Substitutions in a minibinder against metallo-beta-lactamase domain-containing protein 1

The target was metallo-beta-lactamase domain-containing protein 1 from Planctomycetota.

Target sequence: MDYRIISIGTLSHHELWPVEATARTAHATTTLIRSSGHTILVDPALPKQVLVPRLAERAGIGPSEVTHVFLTNFRPAHRWGLPAFTDARWLISEMERETIGKHLVEQLKESQDRSTQDILKQEIALLNRCEAAPDRLADQVDLFPLPGYTQGTCGLLLSQMNSTALIAGDAVATEEHLNQGRVLRGALDVAQARESLAEVVEIADVVVPGHDNVLLNPTRRRI

Starting minibinder sequence: NPDGDIDRKMARRLAEVIAYQLDIDDDEFVDRLVDLIVEEAGDQGPFATRLALLVLKRELLKYLGTDNGFARVFVNSYFGPLL

Here is the predicted structure of the unmutated complex.
């Protein structure tokens, strides 16, 4: 089993940045995992026009060689490039699929505007294309629930001989969020999100954040 | 000639959905979008929704920066099918 960062994510502009700062196009960090004949792309966040060339440059493969996509949550910023991977199985946690699906249907029923309805219908169609992920995606690649930002936010635990890497998604949004113990703004359940952040800090030697480069966990004891 | 064929609640709902889709977490910007949608796409009858989408696209391109080709790809790809 090996993994590689394909593209480093970022957050959009928020109130803590200088007023003159230009807002960024938020997108999640994209990671490629290879294990047991599976090629798993986590959070294909960049548009395909950018992501497909990046995938070729970083990994020497095209979209048809990706066997699985895994989404850590269903936020659009994690999946702008998803349409490039039509040959892959699209996986999401069962909890995320269920809870986001109910929310989208409720929003559709409340909407009176055709444009809003069309957006929500397209989102429901994308979610229906996703399958509930199994507990083990491949050898050394296991689901790791990290609820709070969304009810079904779910990472991947990457087990290696002498270290544990965790793809944390938005349970750990950036290095600043990890270092300050801060939960990403907009979490549906702040207390639960804090518990998930604490669990990441406890178990992982290496953390892949939702919107930042890979991090070494500063609190882990060296063994 | 009262403005208001577009309900401010509908304008806010649309702006909020699109801001969520583009992962924009800026409540002041969303508030300004709603004001501009109501002002520019107000009582225009059957054109109100299309005008609201055009106002949103224009302001999002300004907000994300005109020299940011990345943002342009996102916004143009997003709004193309809606318009």
């Amino acid at each position: 089993m090996d993994y590689r960062i394909i593209s480093i994510g970022t957050l959009s502009h928020h109130e803590l940045w200088p007023v003159e700062a230009t807002a960024r196009t938020a997108h999640a960090t994209t990671t490629l995992i290879r294990s047991s004949g599976h090629t798993i792309l986590v959070d294909p966040a960049l548009p395909k026009q950018v992501l497909v060339p990046r995938l070729a440059e970083r990994a020497g493969i095209g979209p048809s060689e990706v066997t699985h996509v895994f989404l850590t949550n269903f936020r659009p910023a994690h999946r702008w490039g998803l349409p490039a991977f039509t040959d892959a199985r699209w996986l999401i946690s069962e909890m995320e699929r269920e809870t986001i699906g109910k929310h989208l249907v409720e929003q559709l029923k409340e909407s009176q505007d055709r444009s809003t309805q069309d957006i929500l219908k397209q989102e429901i169609a994308l979610l229906n294309r996703c399958e509930a992920a199994p507990d083990r995606l491949a050898d050394q690649v296991d689901l790791f629930p990290l609820p709070g930002y969304t009810q079904g936010t779910c990472g991947l635990l990457l087990s290696q001989m002498n270290s544990t890497a965790l793809i944390a998604g938005d349970a750990v949004a950036t290095e600043e969020h990890l270092n300050q113990g801060r939960v990403l703004r907009g979490a549906l359940d702040v207390a639960q999100a804090r518990e998930s952040l604490a669990e990441v800090v406890e178990i992982a030697d290496v953390v892949v954040p939702g919107h930042d480069n890979v991090l070494l966990n500063p609190t882990r004891r060296r063994i | 000639n009262p403005d208001g064929d577009i309900d401010r609640k509908m304008a806010r709902r649309l702006a909020e959905v699109i801001a969520y889709q583009l992962d924009i977490d800026d409540d002041e910007f969303v508030d300004r979008l709603v004001d501009l949608i109501v002002e520019e796409a107000g009582d225009q009858g059957p054109f109100a929704t299309r005008l609201a989408l055009l106002v949103l696209k224009r302001e999002l391109l300004k907000y994300l920066g005109t020299d940011n080709g990345f943002a342009r790809v996102f916004v143009n790809s997003y709004f193309g099918p809606l318009l």

All structures and outcomes described here were predicted by computation, and none was measured in an experiment.

In the first trial, D23L/F74S made the predicted interaction with the target weaker than that of the starting design. The binder's Asp23, in a loop, had formed a salt bridge with target Arg75, a backbone hydrogen bond to Ser12, and contacts with Ala26 and Ala77. Its Phe74, in helix 4, had rested against target Thr25, Pro47 and Trp80. Leucine cannot pair with a positive charge, and serine offers little of a phenyl ring's nonpolar surface, so either substitution could have been costly. The variant had no reliable modelled pose to tell the two apart, and the starting design was kept.

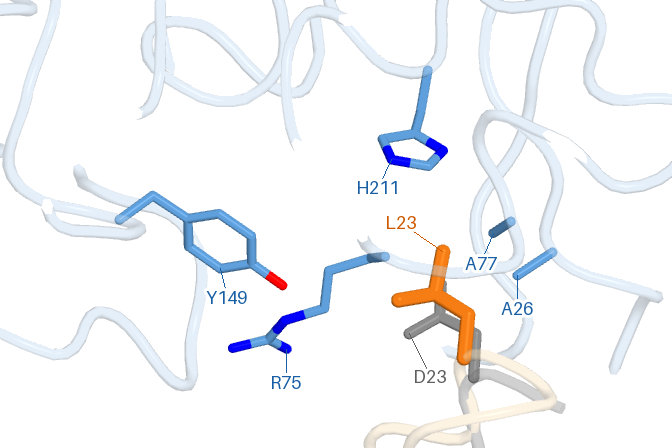
Close-up of D23L, with the old side chain in gray, the new one in orange, and target residues Ala26, Arg75, Ala77, Tyr149 and His211 in blue. The close-ups each come from a single predicted structure, whose polar contacts are dashed; only those that persist from model to model count as bonds in the text.

L14K/V73Q rendered the binder less sticky toward the target in the prediction. In the starting design, Leu14 of helix 1 had only grazed target Asp113, Ser115, Thr116 and Ile119, and Val73 of helix 4 had made no consistent contact. Direct contacts therefore explained little, and the variant could not be placed on the target with confidence. Replacing two nonpolar side chains with longer, polar ones may have disturbed the binder's own packing. Neither substitution was retained.

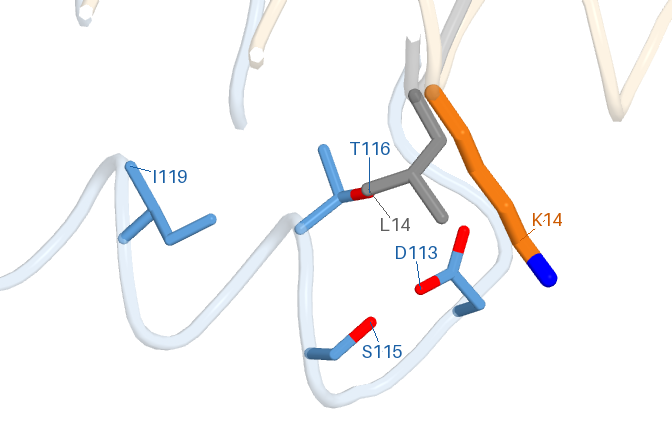
Close-up of L14K with target Asp113, Ser115, Thr116 and Ile119.

The binder bearing Y20N/Y78V was predicted to underperform the starting design. Its Tyr20, in helix 1, had lain against target Arg75 and Pro76, while Tyr78, in helix 4, had just reached target Ile119. An aromatic ring presents a broad face to arginine and proline, and both replacements were much smaller than tyrosine. Lost packing surface was a plausible cause, although the variant's position on the target was uncertain and neither site could be singled out. The pair was set aside.

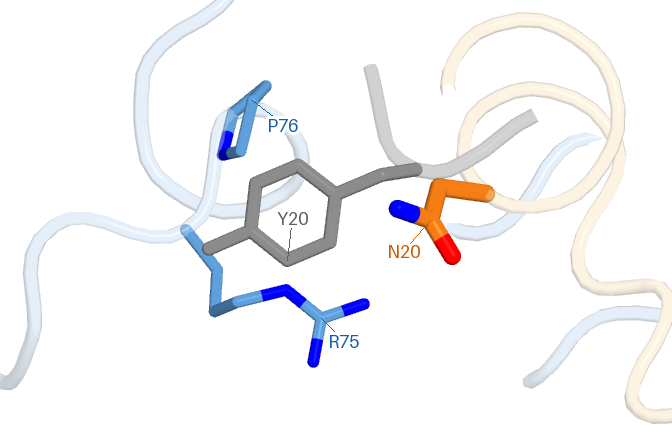
Close-up of Y20N, with the variant laid onto the earlier design's pose, beside target Arg75 and Pro76.

The computed effect of L22Q/N68A was to reduce binding relative to the starting design. The binder's Leu22, in helix 1, had sat against target Trp80, whereas its loop residue Asn68 had only brushed target Ala23 and Thr25. No dependable complex emerged for the variant. Putting a polar amide where leucine had covered the indole ring seemed the likelier problem, but a role for Asn68 in shaping its loop could not be excluded. The starting design stayed in place.

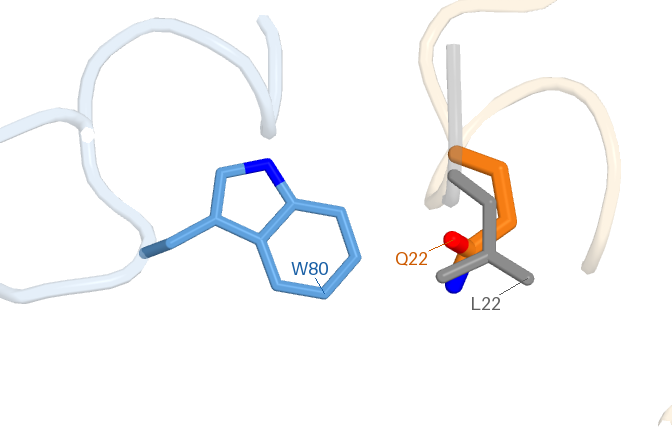
Close-up of L22Q with target Trp80.

The single substitution Q21H was classed as reducing predicted affinity. Gln21, in the binder's helix 1, had touched target Ile119 and Glu123, a mixed surface that could accommodate a flexible side chain with a polar tip. The stiffer histidine ring may have fitted that space poorly, though the model gave no trustworthy pose in which to check this. Glutamine was retained.

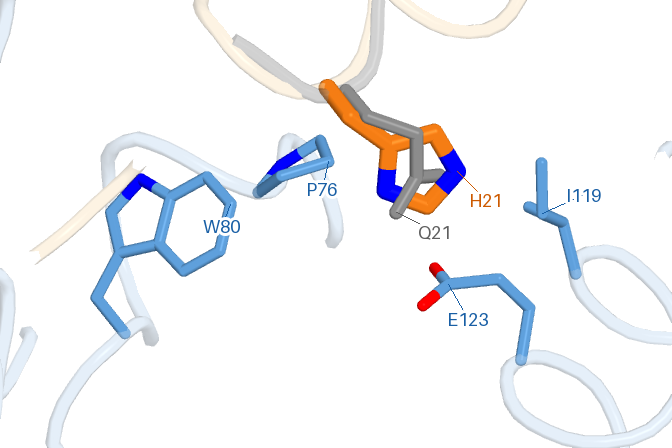
Close-up of Q21H with target Pro76, Trp80, Ile119 and Glu123.

Relative to the starting design, T49N/Y78F made the predicted interaction far stronger. Thr49, in the binder's helix 3, had only skimmed target Asp113 and Ser115. Asn49 lay against target Arg114, hydrogen-bonded to the backbone of Arg114 and Ser115, and made a further hydrogen bond to Ser115. An amide can both donate and accept hydrogen bonds, which suits an exposed stretch of backbone. In helix 4, Phe78 settled against target Trp80 and Ile119, where tyrosine had made only marginal contact with Ile119, suggesting that the ring fitted this nonpolar patch better without its hydroxyl.

Other parts of the binder engaged as well. Pro2 gained contact with target Asp113 and a backbone-to-backbone hydrogen bond with Arg114, and the binder's Arg13 gained a hydrogen bond to the backbone of target Glu110. The improvement could not be divided between the two substitutions, and both were carried forward in the new best design so far.

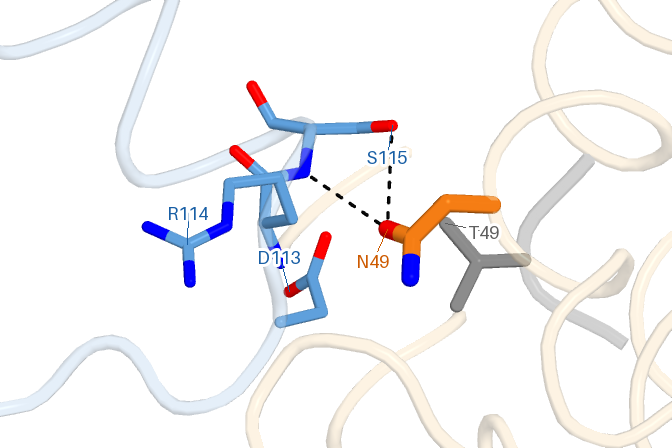
Close-up of T49N with target Asp113, Arg114 and Ser115.

I18V rendered the modelled binder stickier than the best design so far. Ile18, in helix 1, had leaned on target Ile119, which the shorter valine hardly reached, and the binder's Asp25 also lost its packing against target Arg185. The contacts thus did not explain the gain. A smaller side chain may have let neighboring residues settle more comfortably, but that was conjecture. Val18 was carried forward.

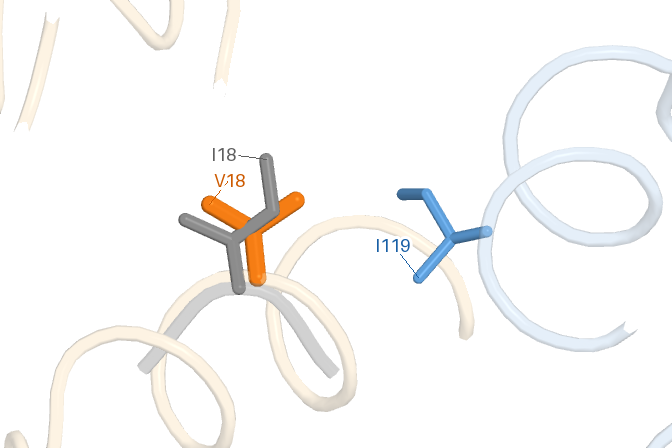
Close-up of I18V with target Ile119.

The binder bearing F78T fell far behind the best design so far in predicted binding. Phe78 had spanned target Trp80 and Ile119, whereas Thr78 made no lasting contact, and the binder's Leu14 also lost contact with target Thr116. Because this substitution came alone, it gave direct evidence that position 78 mattered. Threonine was probably too short and too polar to cover the two hydrophobic side chains, and phenylalanine was kept.

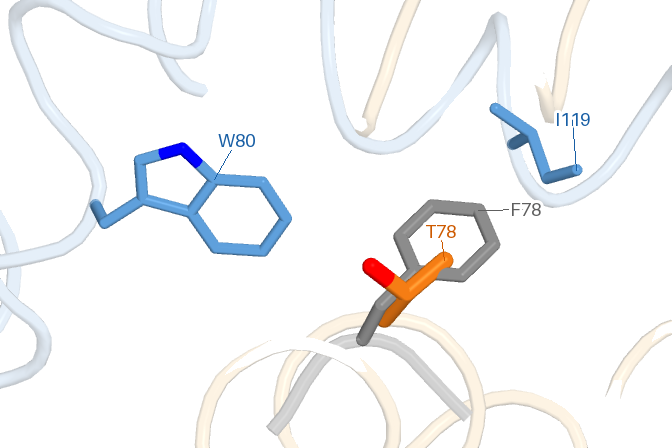
Close-up of F78T with target Trp80 and Ile119.

I6M did essentially nothing to predicted binding. In the loop near the binder's N terminus, both isoleucine and methionine rested on target Asp113. Elsewhere the binder's Met10 gained contact with that same aspartate, while its Leu14 lost contact with target Thr116. Either nonpolar side chain appeared to serve at position 6, and the best design so far kept Ile6.

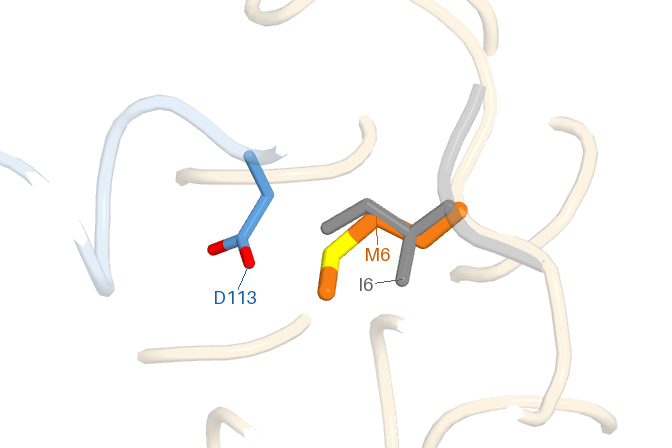
Close-up of I6M with target Asp113.

P2D/M10S was predicted to be strongly affinity-reducing. The binder's Pro2, in the N-terminal loop, had lain against target Asp113 and Arg114 and shared a backbone hydrogen bond with Arg114, while Asp2 held no stable contact. In helix 1, Met10 had touched target Gln112, and Ser10 touched Asp113 instead. The losses spread to the salt bridge from binder Asp3 to target Arg114, the contact of binder Ile6 with target Asp113, and that of binder Leu14 with target Thr116. Proline may have held the loop in a useful shape, and a new negative charge near target Asp113 may have been repelled. The loss of methionine could also have contributed. Both substitutions were dropped.

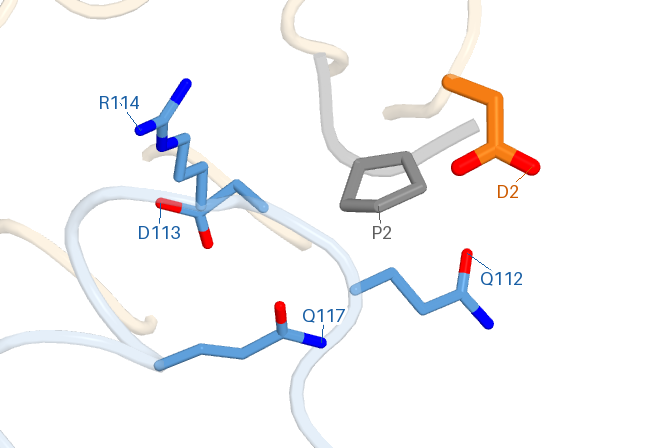
Close-up of P2D with target Gln112, Asp113, Arg114 and Gln117.

Compared with the best design so far, R13Y/N49S made the computed interaction far weaker. The binder's Arg13, in helix 1, had stretched along target Glu110, Ser111 and Thr116, and its Asn49 had supplied the hydrogen bonds to target Arg114 and Ser115. The variant had no convincing bound arrangement. Serine, like the original threonine, may have been too short to reproduce the amide's bonds, and a rigid tyrosine ring may have fitted poorly where arginine could bend. The trial did not separate these possibilities, and neither substitution was kept.

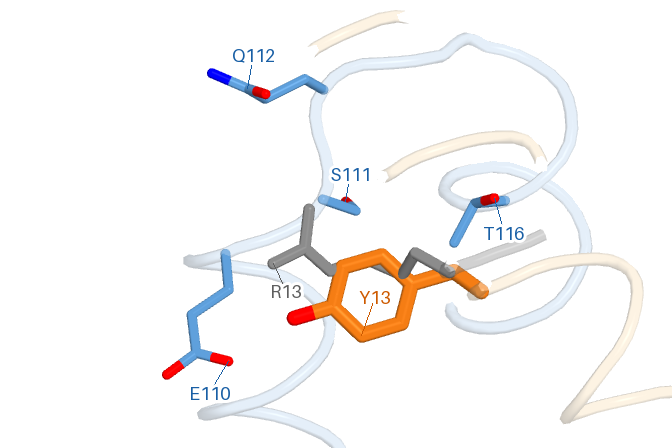
Close-up of R13Y, with the variant laid onto the earlier design's pose, beside target Glu110, Ser111, Gln112 and Thr116.

F70H/V73T left the binder much less sticky in the prediction. Both positions lay in helix 4, where Phe70 had met target Val50 and the binder's Val73 had met target Pro47. The replacements roughly preserved shape while adding polar atoms, which are costly to bury without hydrogen-bond partners. This suggested that the helix needed a nonpolar face here, though the variant could not be positioned reliably and each substitution's share was unknown. The best design so far was unchanged.

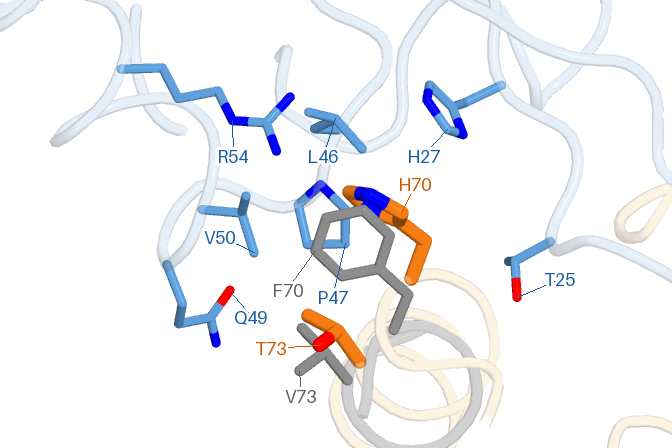
Close-up of F70H/V73T, with the variant laid onto the earlier design's pose, among target Thr25, His27, Leu46, Pro47, Gln49, Val50 and Arg54.

The binder bearing R13L/L22W was predicted to perform like the best design so far. In helix 1, Leu13 kept arginine's contacts with target Glu110, Ser111 and Thr116, and the binder's Trp22 kept leucine's contact with target Trp80. Its Gln21, however, lost contact with target Ile119 and Glu123, including a hydrogen bond to the glutamate. Unless opposing effects had cancelled, neither that bond nor the positive charge at position 13 was essential, and position 22 had room for a large ring. The pair was not adopted.

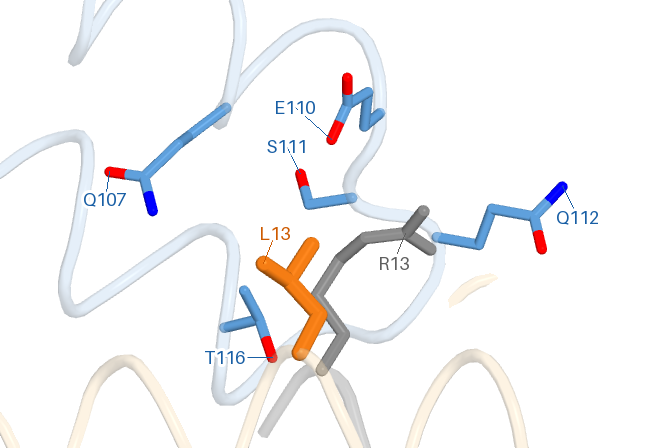
Close-up of R13L with target Gln107, Glu110, Ser111, Gln112 and Thr116.

N1D/V17I had essentially no effect on modelled binding. The binder's first residue only grazed target Gln112, whether it was asparagine or aspartate. In helix 1, Ile17 preserved valine's contact with target Ile119 and also reached Leu120, while the binder's Leu14 lost contact with target Thr116. The added hydrophobic contact brought no evident net benefit, and Asn1 and Val17 remained.

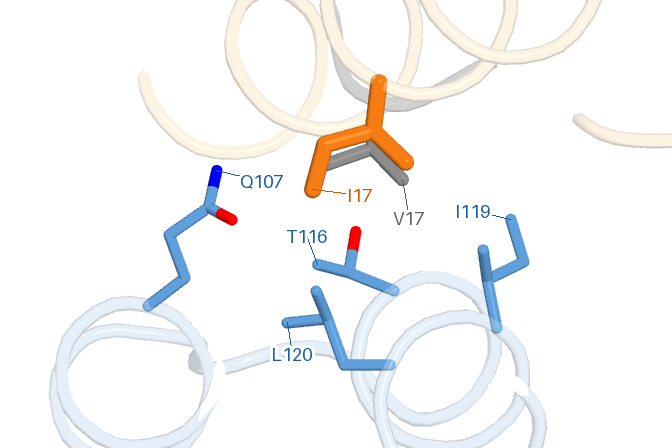
Close-up of V17I with target Gln107, Thr116, Ile119 and Leu120.

L22F/L64Y was classed as enhancing predicted affinity over the best design so far. The binder's Phe22 sat against target Trp80 as leucine had, now pairing one aromatic side chain with another. In helix 3, Leu64 had made no consistent contact, but Tyr64 reached the target loop at Ala23, Arg24 and Thr25, and the binder's neighboring Tyr63 gained contact with target Ala23. The binder's Gln21 shifted from target Ile119 to Trp80, and its Arg13 lost contact with target Ser111 and Thr116. Tyrosine's longer reach offered a plausible reason for the gain, although a better fit at position 22 could also have mattered. Both substitutions were carried forward.

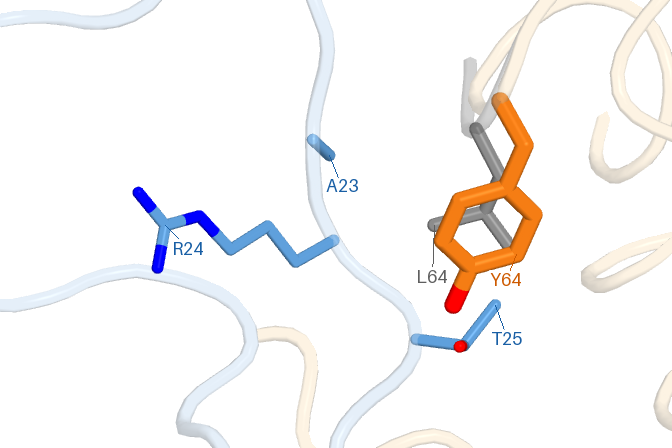
Close-up of L64Y with target Ala23, Arg24 and Thr25.

S77N made the predicted interaction neither stronger nor weaker. Ser77, in the binder's helix 4, had lightly brushed target Pro47 and Trp80, and asparagine made fuller contact with Pro47. A polar amide probably gained little from lying against a proline ring without forming a hydrogen bond. The best design so far kept its serine.

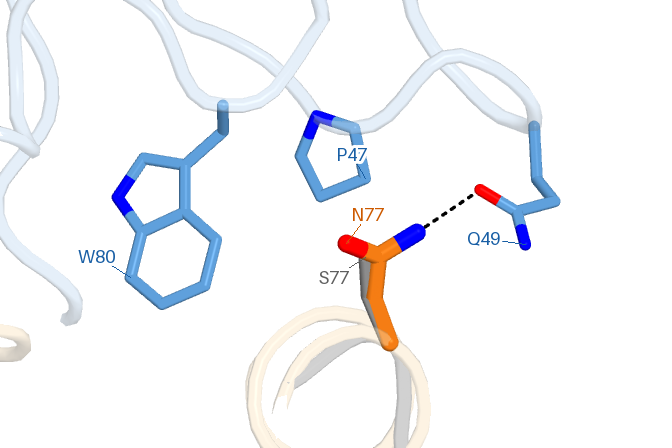
Close-up of S77N with target Pro47, Gln49 and Trp80.

The binder bearing Y20F/L53V roughly matched the best design so far in computed binding. Phe20 lay against target Arg75 and Pro76 as tyrosine had, suggesting that the ring mattered more than its hydroxyl. In helix 3, Val53 scarcely reached target Ser115, which leucine had contacted, and the binder's Asn49 lost a backbone hydrogen bond to that serine. Meanwhile the binder's Arg13 regained contact with target Ser111 and Thr116. These small shifts may have balanced out, and the pair was not adopted.

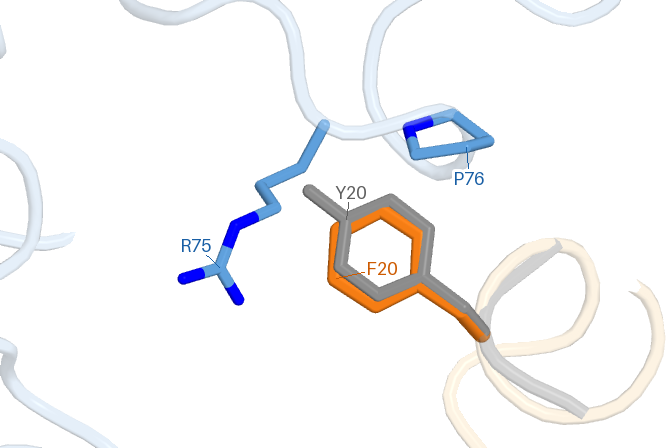
Close-up of Y20F with target Arg75 and Pro76.

The best design overall carried I18V/L22F/T49N/L64Y/Y78F. It was predicted to bind far better than the starting design, and its interface was modelled with confidence.

Final sequence: NPDGDIDRKMARRLAEVVAYQFDIDDDEFVDRLVDLIVEEAGDQGPFANRLALLVLKRELLKYYGTDNGFARVFVNSFFGPLL

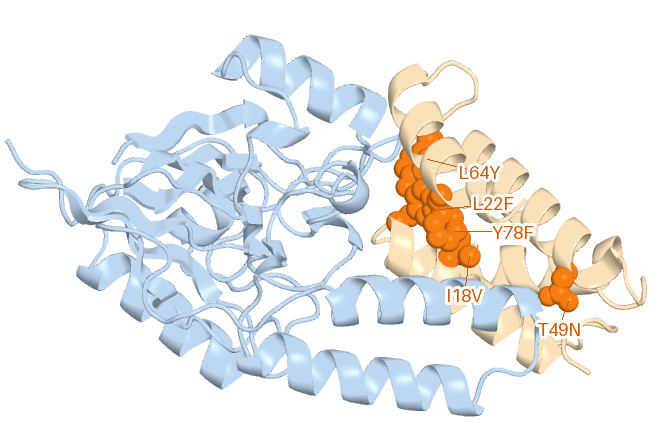
The whole final complex, with the target in pale blue, the binder in pale orange, and the side chains that differ from the starting design as orange spheres.

Taken together, the predictions favored a binder that covered target Trp80 and Ile119 with nonpolar side chains. Phenylalanine at binder position 78 touched both and had the clearest individual support. Position 22 accommodated leucine, phenylalanine or tryptophan against target Trp80, while the binder's Val17 and Leu82 met target Ile119. Nearby, valine was preferred to isoleucine at binder position 18, and glutamine to histidine at 21. The binder's Phe70, Val73 and Phe74 extended this nonpolar face over target Leu46, Pro47 and Val50. The favored design also placed an aromatic ring at position 20 against target Arg75 and Pro76, and Tyr64 against the target loop from Ala23 to Thr25.

Around that surface, the predictions favored well-placed polar contacts. These came from the binder's Asn49 bonding to target Arg114 and Ser115, its Pro2 sharing a backbone hydrogen bond with target Arg114, and its Asp3, Asp23 and Asp25 pairing with target Arg114, Arg75 and Arg185, respectively. Most of these preferences rested on paired substitutions, and Asp3 and Asp25 were never varied. The predictions argued against small or polar replacements on the binder's aromatic and nonpolar face, and against variants that gave up Pro2, Asp23 or Asn49. Conservative substitutions at binder positions 1, 6, 17, 53 and 77 were tolerated but brought no predicted gain.